# Substitutions in a nanobody against 4a-hydroxytetrahydrobiopterin dehydratase

The target is 4a-hydroxytetrahydrobiopterin dehydratase from Paramecium.

Target sequence: MSIQNGNQLQYVSQLVQMSLNCLQILLFKLTFSMLHHFSKYRFTLNKVANLDSIKVFIKDLKDVASIVPSKLDETEVQLSLQIHALEKNWKINSKSLAKEYKFETFKQAFVFMNTVSHLADQMSHYPKWINVYNKLSVEITTQDVSGISVKDVLLAYLMESTYKDVKELNPEHVGEISKVSAPQLLQNWNANFTQYQEILKKNVHKL

Starting nanobody, numbered sequentially along the chain: QVQLQESGGGLVQAGGSLRLSCAASGNIDSIKSLGWYRQAPGKEREFVAAIYRSGLILYADSVKGRFTISRDNAKNTVYLQMNSLKPEDTAVYYCASIKRKYWGQGTQVTVSS

Modelled complex:
């Protein structure tokens, strides 16, 4: 009786382990396919702790000025854009991030630029931009490192989030803006790194 | 359909404080981006502050750090904390969607010297 019950328990345990192994293999294949698509970023499991060059937690935009910038290589730039969902909207040049914005009106473009100017001033990091009527050409670089740093990615993130909001307003009813605040945007920026690291740890953690 | 209802207006002495509330009901997705506007007698309606769906917050120059906008998503309510009030802040204050499709009826704020 107990011996026979012990054999059935051992058989069920082996079936559960085989099923878990099959799920782990499938999850590994899916995770490996995702990592293979990111292979140009040269990202590996052993590099989760090596996100230090692109990982910056920001409590307040004024703290950005005190960050000593490091030049990101192309793989780090691509990964940083991907973590913050910018990779489809922003072009990587050799030394800069670039985007062309189009607005419905000049005033909409001006509200966007005015809003971004307050954010840029708070972080002491500024875009190069050219406005022609309803179009805005943007280029962001970190001159101190003759290239792209996390500060450029953060500014691109703030600009992209602002653009989505500005498209929803009627600019004729927005007066002169004297203060801009983005506490939730910074919380989301910080959370993107944590969520990305958690996804990687879950998908590649082997026991 | 969205309904916006302002409250918290009243009479206050210069230097005092008031907190306005804008309670929203109906299709709450269209009301995640709300703004405060005001209109003094004989003047055009002017922008005061806005909070966008993303949490981006904008303030007009006229309120120069005296006003604070905030949102309680659980209550579907946006607040305007008004400190250091001046007689020139006397107006009817309106809550509106950012696209200005939906407006509240307004609440009177009167600041006496």

Every structure and outcome here is computed by prediction, and none is measured.

## Step 1: L56H

Is the L56H variant predicted to be a weaker or stronger partner for the target? Much weaker, it appears.

Leu56, in the binder's CDR2, rests against the target's Thr162 and Val180. Histidine replaces its hydrocarbon side chain with a polar ring, which may suit those neighbours poorly. The variant cannot be placed reliably on the target, so we have no new contacts to check that idea against.

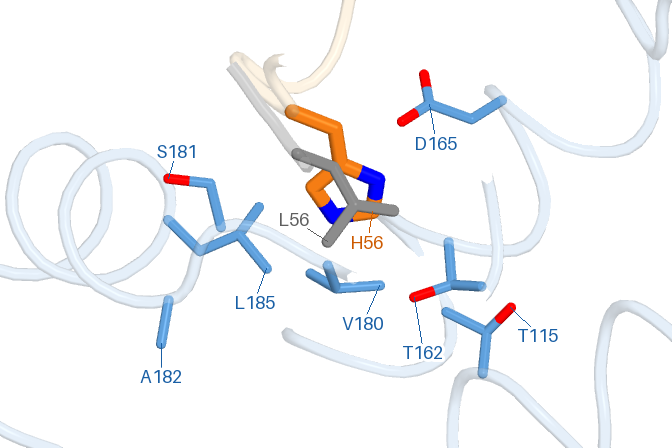
L56H near the target's Thr162, Asp165 and Val180, with the old side chain gray, the new one orange and target residues blue. Only one of the repeated predictions is pictured each time, with dashes for its possible hydrogen bonds; the text counts only contacts that most of the models share.

## Step 2: L56F

Is predicted binding preserved, improved or reduced following L56F? Reduced.

Phenylalanine offers the target's Thr162 and Val180 a nonpolar surface, as leucine does, but a larger and flatter one. Perhaps shape matters too, although the binding geometry is again too uncertain to say. The starting sequence remains the working design.

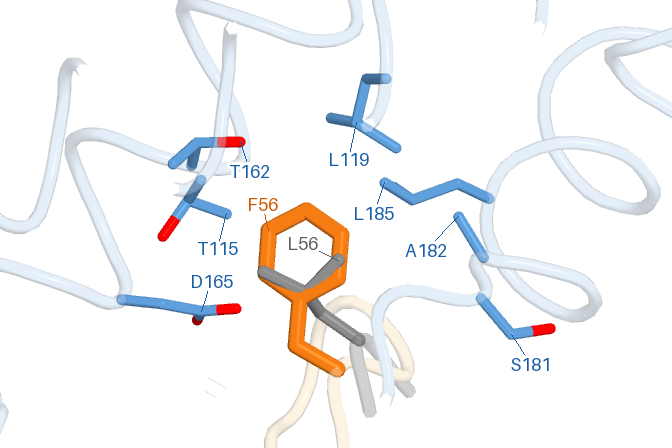
L56F among the target's Leu119, Thr162, Ala182 and Leu185.

## Step 3: Y59E

Where does the Y59E variant stand relative to the working design in predicted binding? Far ahead.

Tyr59 in the binder's CDR2 forms backbone hydrogen bonds with the target's strand residues Ser178 and Lys179, and leans on that lysine. Glutamate does the same. Attraction between opposite charges is a tempting explanation, but no salt bridge appears, and the local contacts leave the gain unexplained.

Elsewhere, the binder's Phe47, Tyr52 and Ser54 gain contacts while its Lys99 and Arg100 lose some. Y59E enters the working design.

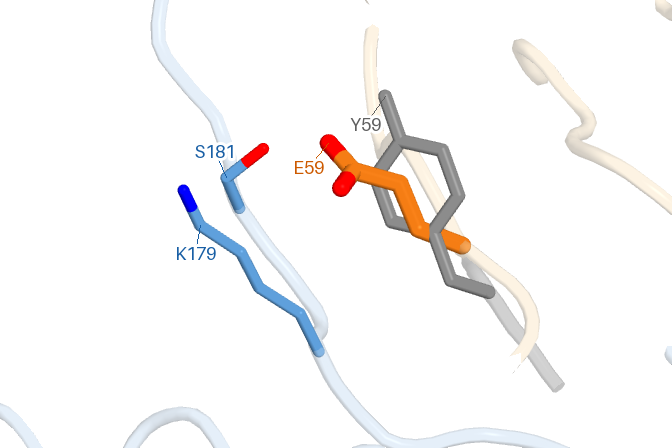
Y59E beside the target's Lys179 and Ser181.

## Step 4: L56F

Does L56F make this updated design a weaker binder in the prediction? No, binding is about unchanged.

The binder's Leu56 now touches the target's Thr162 and Leu185. Phenylalanine keeps both and also reaches the target's Leu119, Leu158, Ser161 and Ala182. Meanwhile, a hydrogen bond to the target's Ser178 passes from the binder's Ala60 to its Glu59. The wider packing brings no net benefit, and leucine stays.

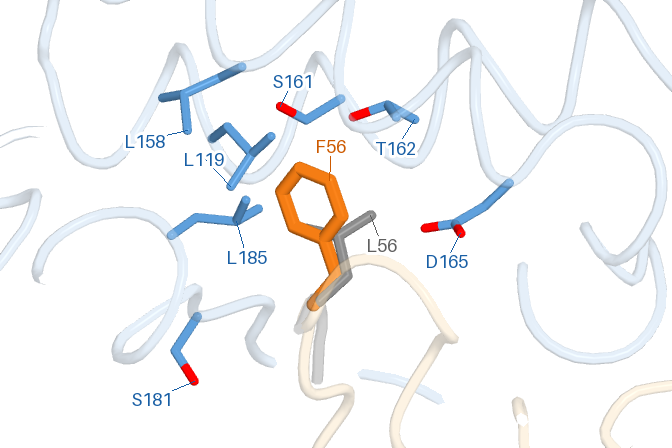
L56F with the target's Leu119, Leu158, Ser161, Thr162 and Leu185.

## Step 5: Y52F

Should we expect a weaker or stronger partner from Y52F? Stronger, it appears.

Tyr52 in the binder's CDR2 lies against the target's Asp165, Glu168 and Leu169, where a helix gives way to a loop. Without the hydroxyl, the ring keeps Asp165 and Leu169 and leaves Glu168. A purely nonpolar ring may be the better neighbour for that leucine.

The binder's framework residue Phe47 also trades packing on the target's His173 for a backbone hydrogen bond to it, and meets the target's Val174 and Ile177, which may contribute. Y52F is carried forward, giving Y59E+Y52F.

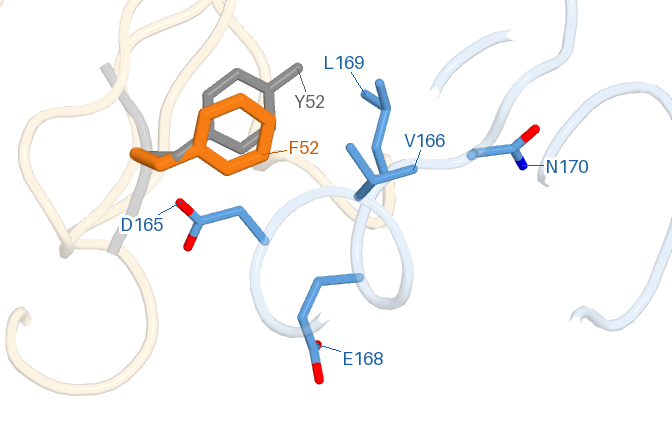
Y52F next to the target's Asp165, Glu168 and Leu169.

## Step 6: I98Y

Following I98Y, is modelled binding preserved, improved or reduced? Greatly reduced.

Ile98 in the binder's CDR3 packs against the target's Glu168 and Leu169, and its backbone bonds to that of the target's Asn170. Tyrosine retains only the Glu168 contact, suggesting that the ring cannot settle where isoleucine does. The binder's Arg100 also loses its hydrogen bond to the target's Glu172 backbone. A new salt bridge from the binder's Lys99 to the target's Glu104 evidently does not compensate.

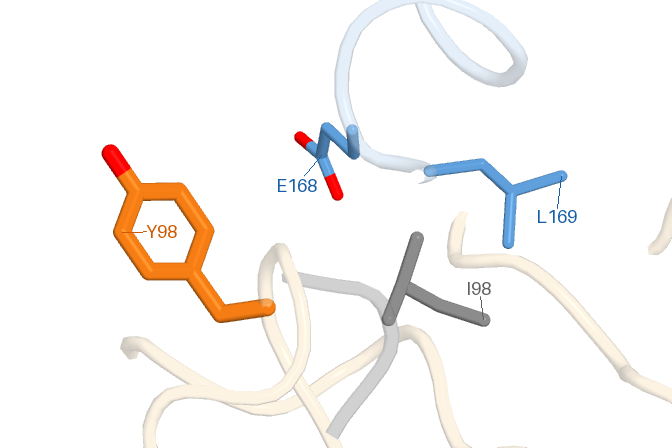
I98Y beside the target's Glu168 and Leu169.

## Step 7: F52K

Where does the prediction put F52K relative to the working design? Far behind.

With the target's Asp165 and Glu168 nearby, a positive charge at binder position 52 looks reasonable. But lysine gives up the ring that covers the target's Asp165 and Leu169. No dependable arrangement emerges for this variant, so the need for a ring is an inference, consistent with both tyrosine and phenylalanine packing here.

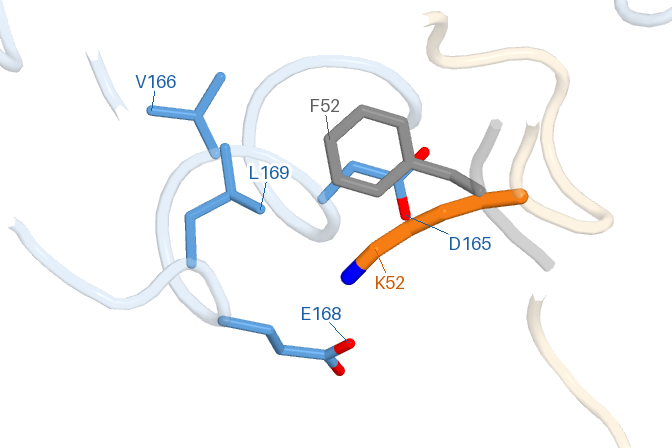
F52K near the target's Asp165, Val166, Glu168 and Leu169.

## Step 8: I98N

Is I98N expected to make this nanobody a weaker binder? Yes, weaker.

Asparagine at binder position 98 only grazes the target's Glu168, losing isoleucine's packing on Leu169 and backbone bond to Asn170. As with tyrosine, the binder's Lys99 gains a salt bridge to the target's Glu104 and its Arg100 loses a hydrogen bond. A large ring and a small amide forfeit the same contacts, which suggests that the site prefers a compact nonpolar side chain.

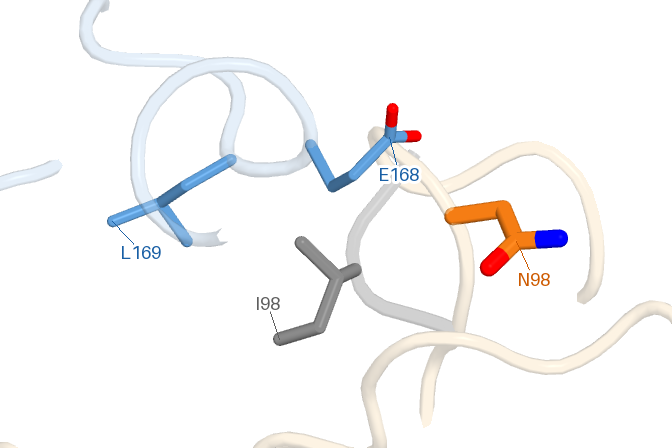
I98N with the target's Glu168 and Leu169.

## Step 9: L56I

Is the L56I variant a weaker or stronger partner in the prediction? Much weaker, it appears.

In the working design, the binder's Leu56 touches the target's helical residues Thr162, Asp165 and Leu185. Isoleucine keeps all but Asp165. It has the same atoms as leucine but branches closer to the backbone, so shape is the likely cause, though this modest change in contacts hardly explains so large a drop.

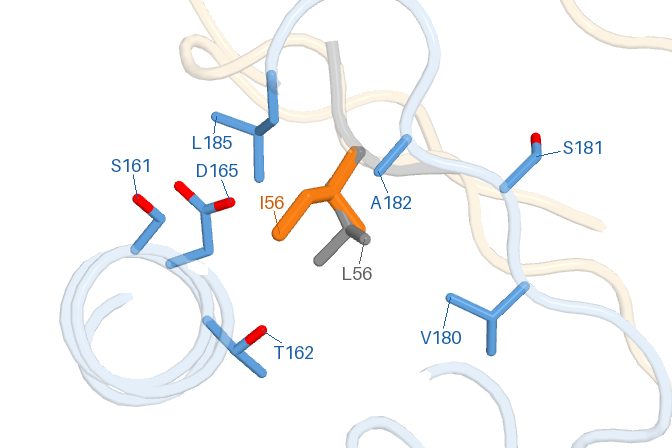
L56I among the target's Thr162, Asp165 and Leu185.

## Step 10: L56S

Does L56S preserve, improve or reduce predicted binding? It reduces it sharply.

Serine at binder position 56 forms a hydrogen bond to the target's Asp165 but loses all of leucine's packing. The bond from the binder's Arg100 to the target's Glu172 backbone goes too. A small polar group seems a poor exchange for a side chain that fills the space.

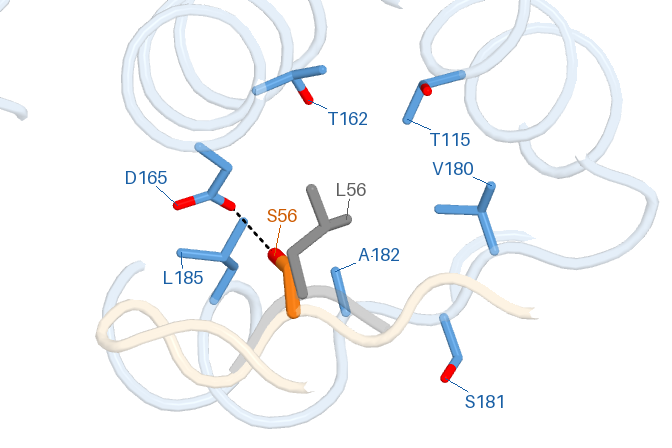
L56S near the target's Thr162, Asp165 and Leu185.

## Step 11: S54R

How does the S54R variant stand against the working design in computed binding? Behind it.

Ser54 in the binder's CDR2 hydrogen-bonds to the target's Asp165 and touches its Leu185. Arginine makes a salt bridge to that aspartate and lies along the target's Ser161 and Lys164.

That sounds attractive, but the whole binder shifts. Its Phe47 loses the backbone bond to the target's His173 and the packing on Val174 and Ile177. The local gain probably comes at the expense of the wider fit.

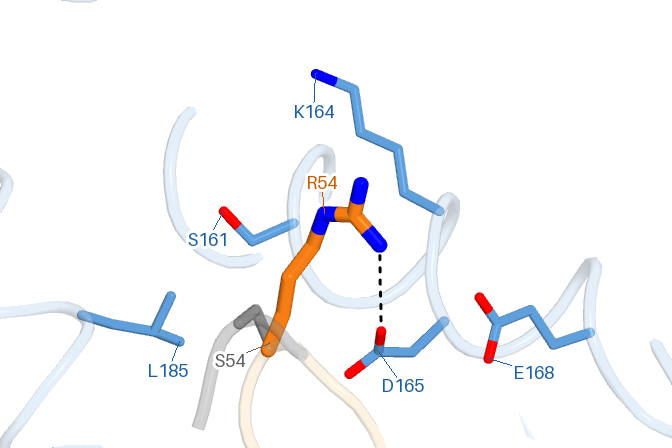
S54R alongside the target's Ser161, Lys164 and Asp165.

## Step 12: L58Q

Does L58Q weaken predicted binding to the target? Yes, by a lot.

Leu58 in the binder's CDR2 sits on a largely nonpolar patch formed by the target's Thr115, Ile177 and Val180. Glutamine hydrogen-bonds to the threonine and still touches the isoleucine, but leaves the valine. The binder's Phe47 also loses the same contacts as in the previous step. An amide is probably costly to bury here, even with a bonding partner.

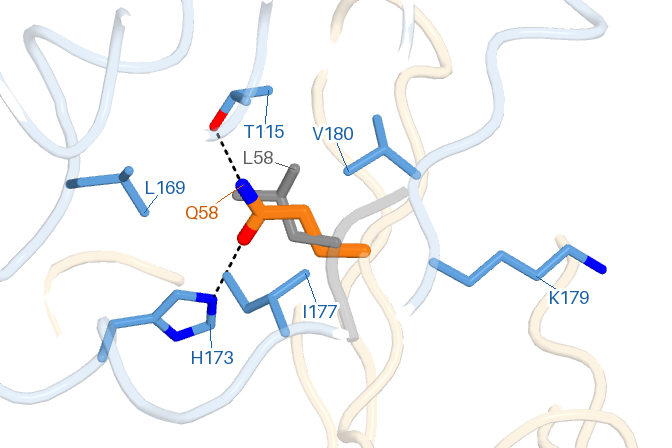
L58Q among the target's Thr115, Ile177 and Val180.

## Step 13: L56F

On the present working design, does L56F give a weaker or stronger predicted partner? Much weaker, it appears.

The ring keeps leucine's contacts and adds the target's Thr115, Leu119, Val180 and Ala182, while the binder's Leu58 loses touch with Thr115. Crowding between the two binder residues is possible, though unproven. Notice that this substitution has been harmful, neutral and very harmful in different backgrounds, so a result need not transfer between close relatives.

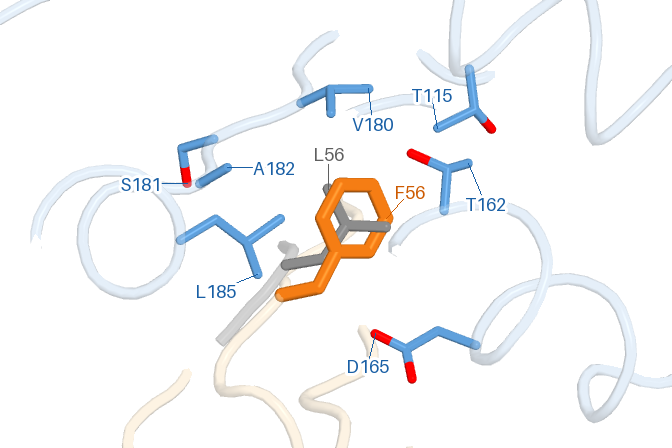
L56F with the target's Thr115, Thr162, Asp165, Val180 and Leu185.

## Step 14: E59Q

Is computed binding preserved, improved or reduced following E59Q? Essentially preserved.

Glutamine at binder position 59 keeps the backbone bonds to the target's Ser178 and Lys179, along with the packing on that lysine. Since removing the charge changes little, the earlier gain from Y59E probably owes more to replacing tyrosine with a slimmer, flexible polar side chain. The working design keeps Glu59.

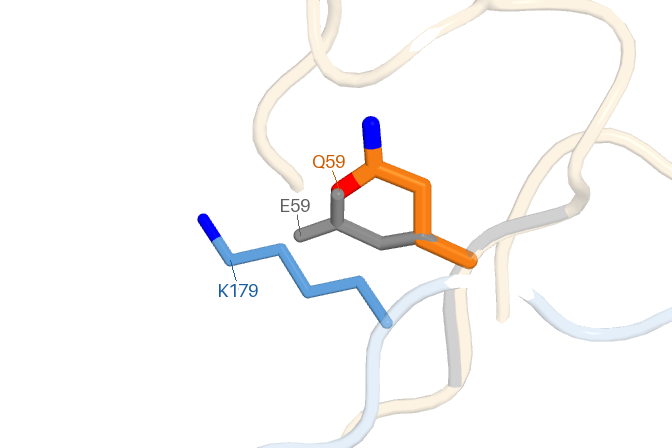
E59Q beside the target's Lys179.

## Step 15: K99F

Where does K99F stand relative to the working design in modelled binding? Far behind.

Lysine and phenylalanine at this position in the binder's CDR3 both touch the target's Glu168, but only lysine complements its charge. Farther away, the binder's Phe47 and Leu58 both let go of the target's Ile177, and the binder's Arg100 leaves the target's Asn170. Either the lost charge or this loosening could account for the drop.

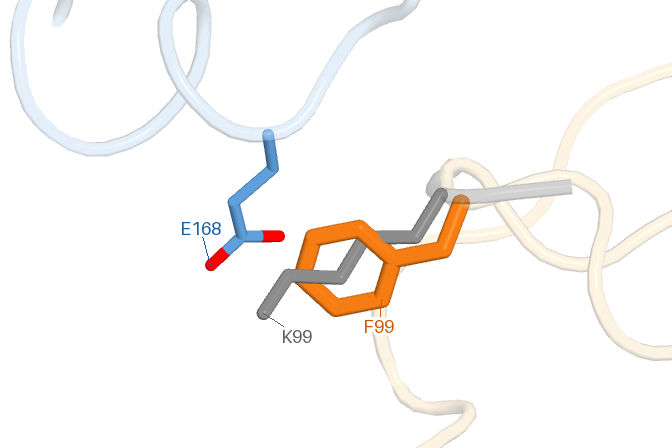
K99F next to the target's Glu168.

## Step 16: I57T

Is I57T predicted to make the nanobody a weaker binder? No, a stronger one.

Residue 57 in the binder's CDR2 pairs with the target's Ser181 backbone to backbone, both before and after the substitution. Threonine keeps the branched shape that suits a strand while being more polar, which may help. The contacts do not explain the gain, since the only change is that the binder's Leu56 leaves the target's Leu185. I57T is kept.

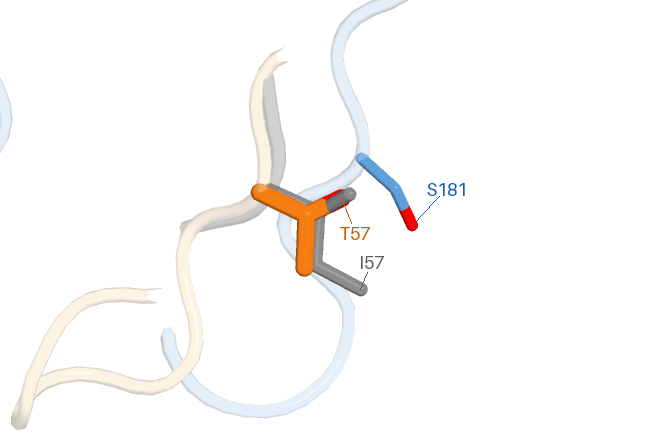
I57T beside the target's Ser181.

## The resulting design

The best design overall is Y52F+I57T+Y59E. It is predicted to bind far better than the start, with a confidently modelled interface.

Final sequence: QVQLQESGGGLVQAGGSLRLSCAASGNIDSIKSLGWYRQAPGKEREFVAAIFRSGLTLEADSVKGRFTISRDNAKNTVYLQMNSLKPEDTAVYYCASIKRKYWGQGTQVTVSS

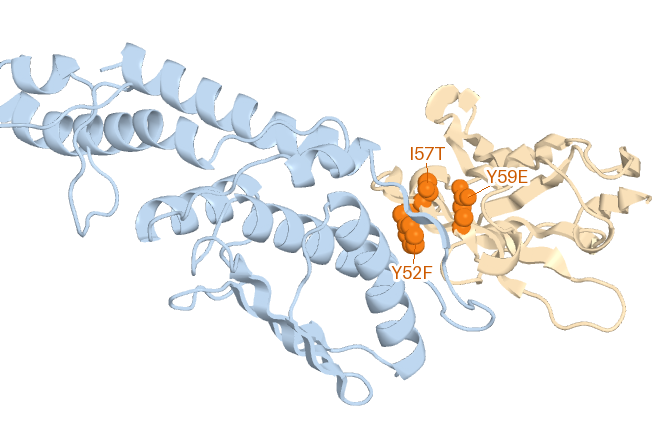
The whole final complex, with the target pale blue, the binder pale orange and the side chains of Y52F+I57T+Y59E as orange spheres.

## What does this target want from a binder?

The predictions favor backbone pairing along the target's Glu176 to Ser181, supplied by binder residues 57 and 59 to 61. Threonine suits position 57, and glutamate or glutamine suits 59. The binder's Phe47, never itself varied, extends the interface to the target's His173, Val174 and Ile177.

Beside that pairing, they favor closely fitted nonpolar side chains. The binder's Leu56 lies against the target's Thr162 and Asp165, and the binder's Leu58 covers the target's Thr115, Ile177 and Val180. The binder's Phe52 and Ile98 share the target's Leu169. Facing the target's acidic Asp165 and Glu168, the preferred binder residues among those tried are Ser54 and Lys99.

The predictions argue against polar replacements at binder positions 52, 56, 58 and 98, aromatic rings at 56, 98 and 99, isoleucine at 56 and arginine at 54. A new hydrogen bond or salt bridge is no assurance of better predicted binding when existing packing or backbone bonds are lost along the way.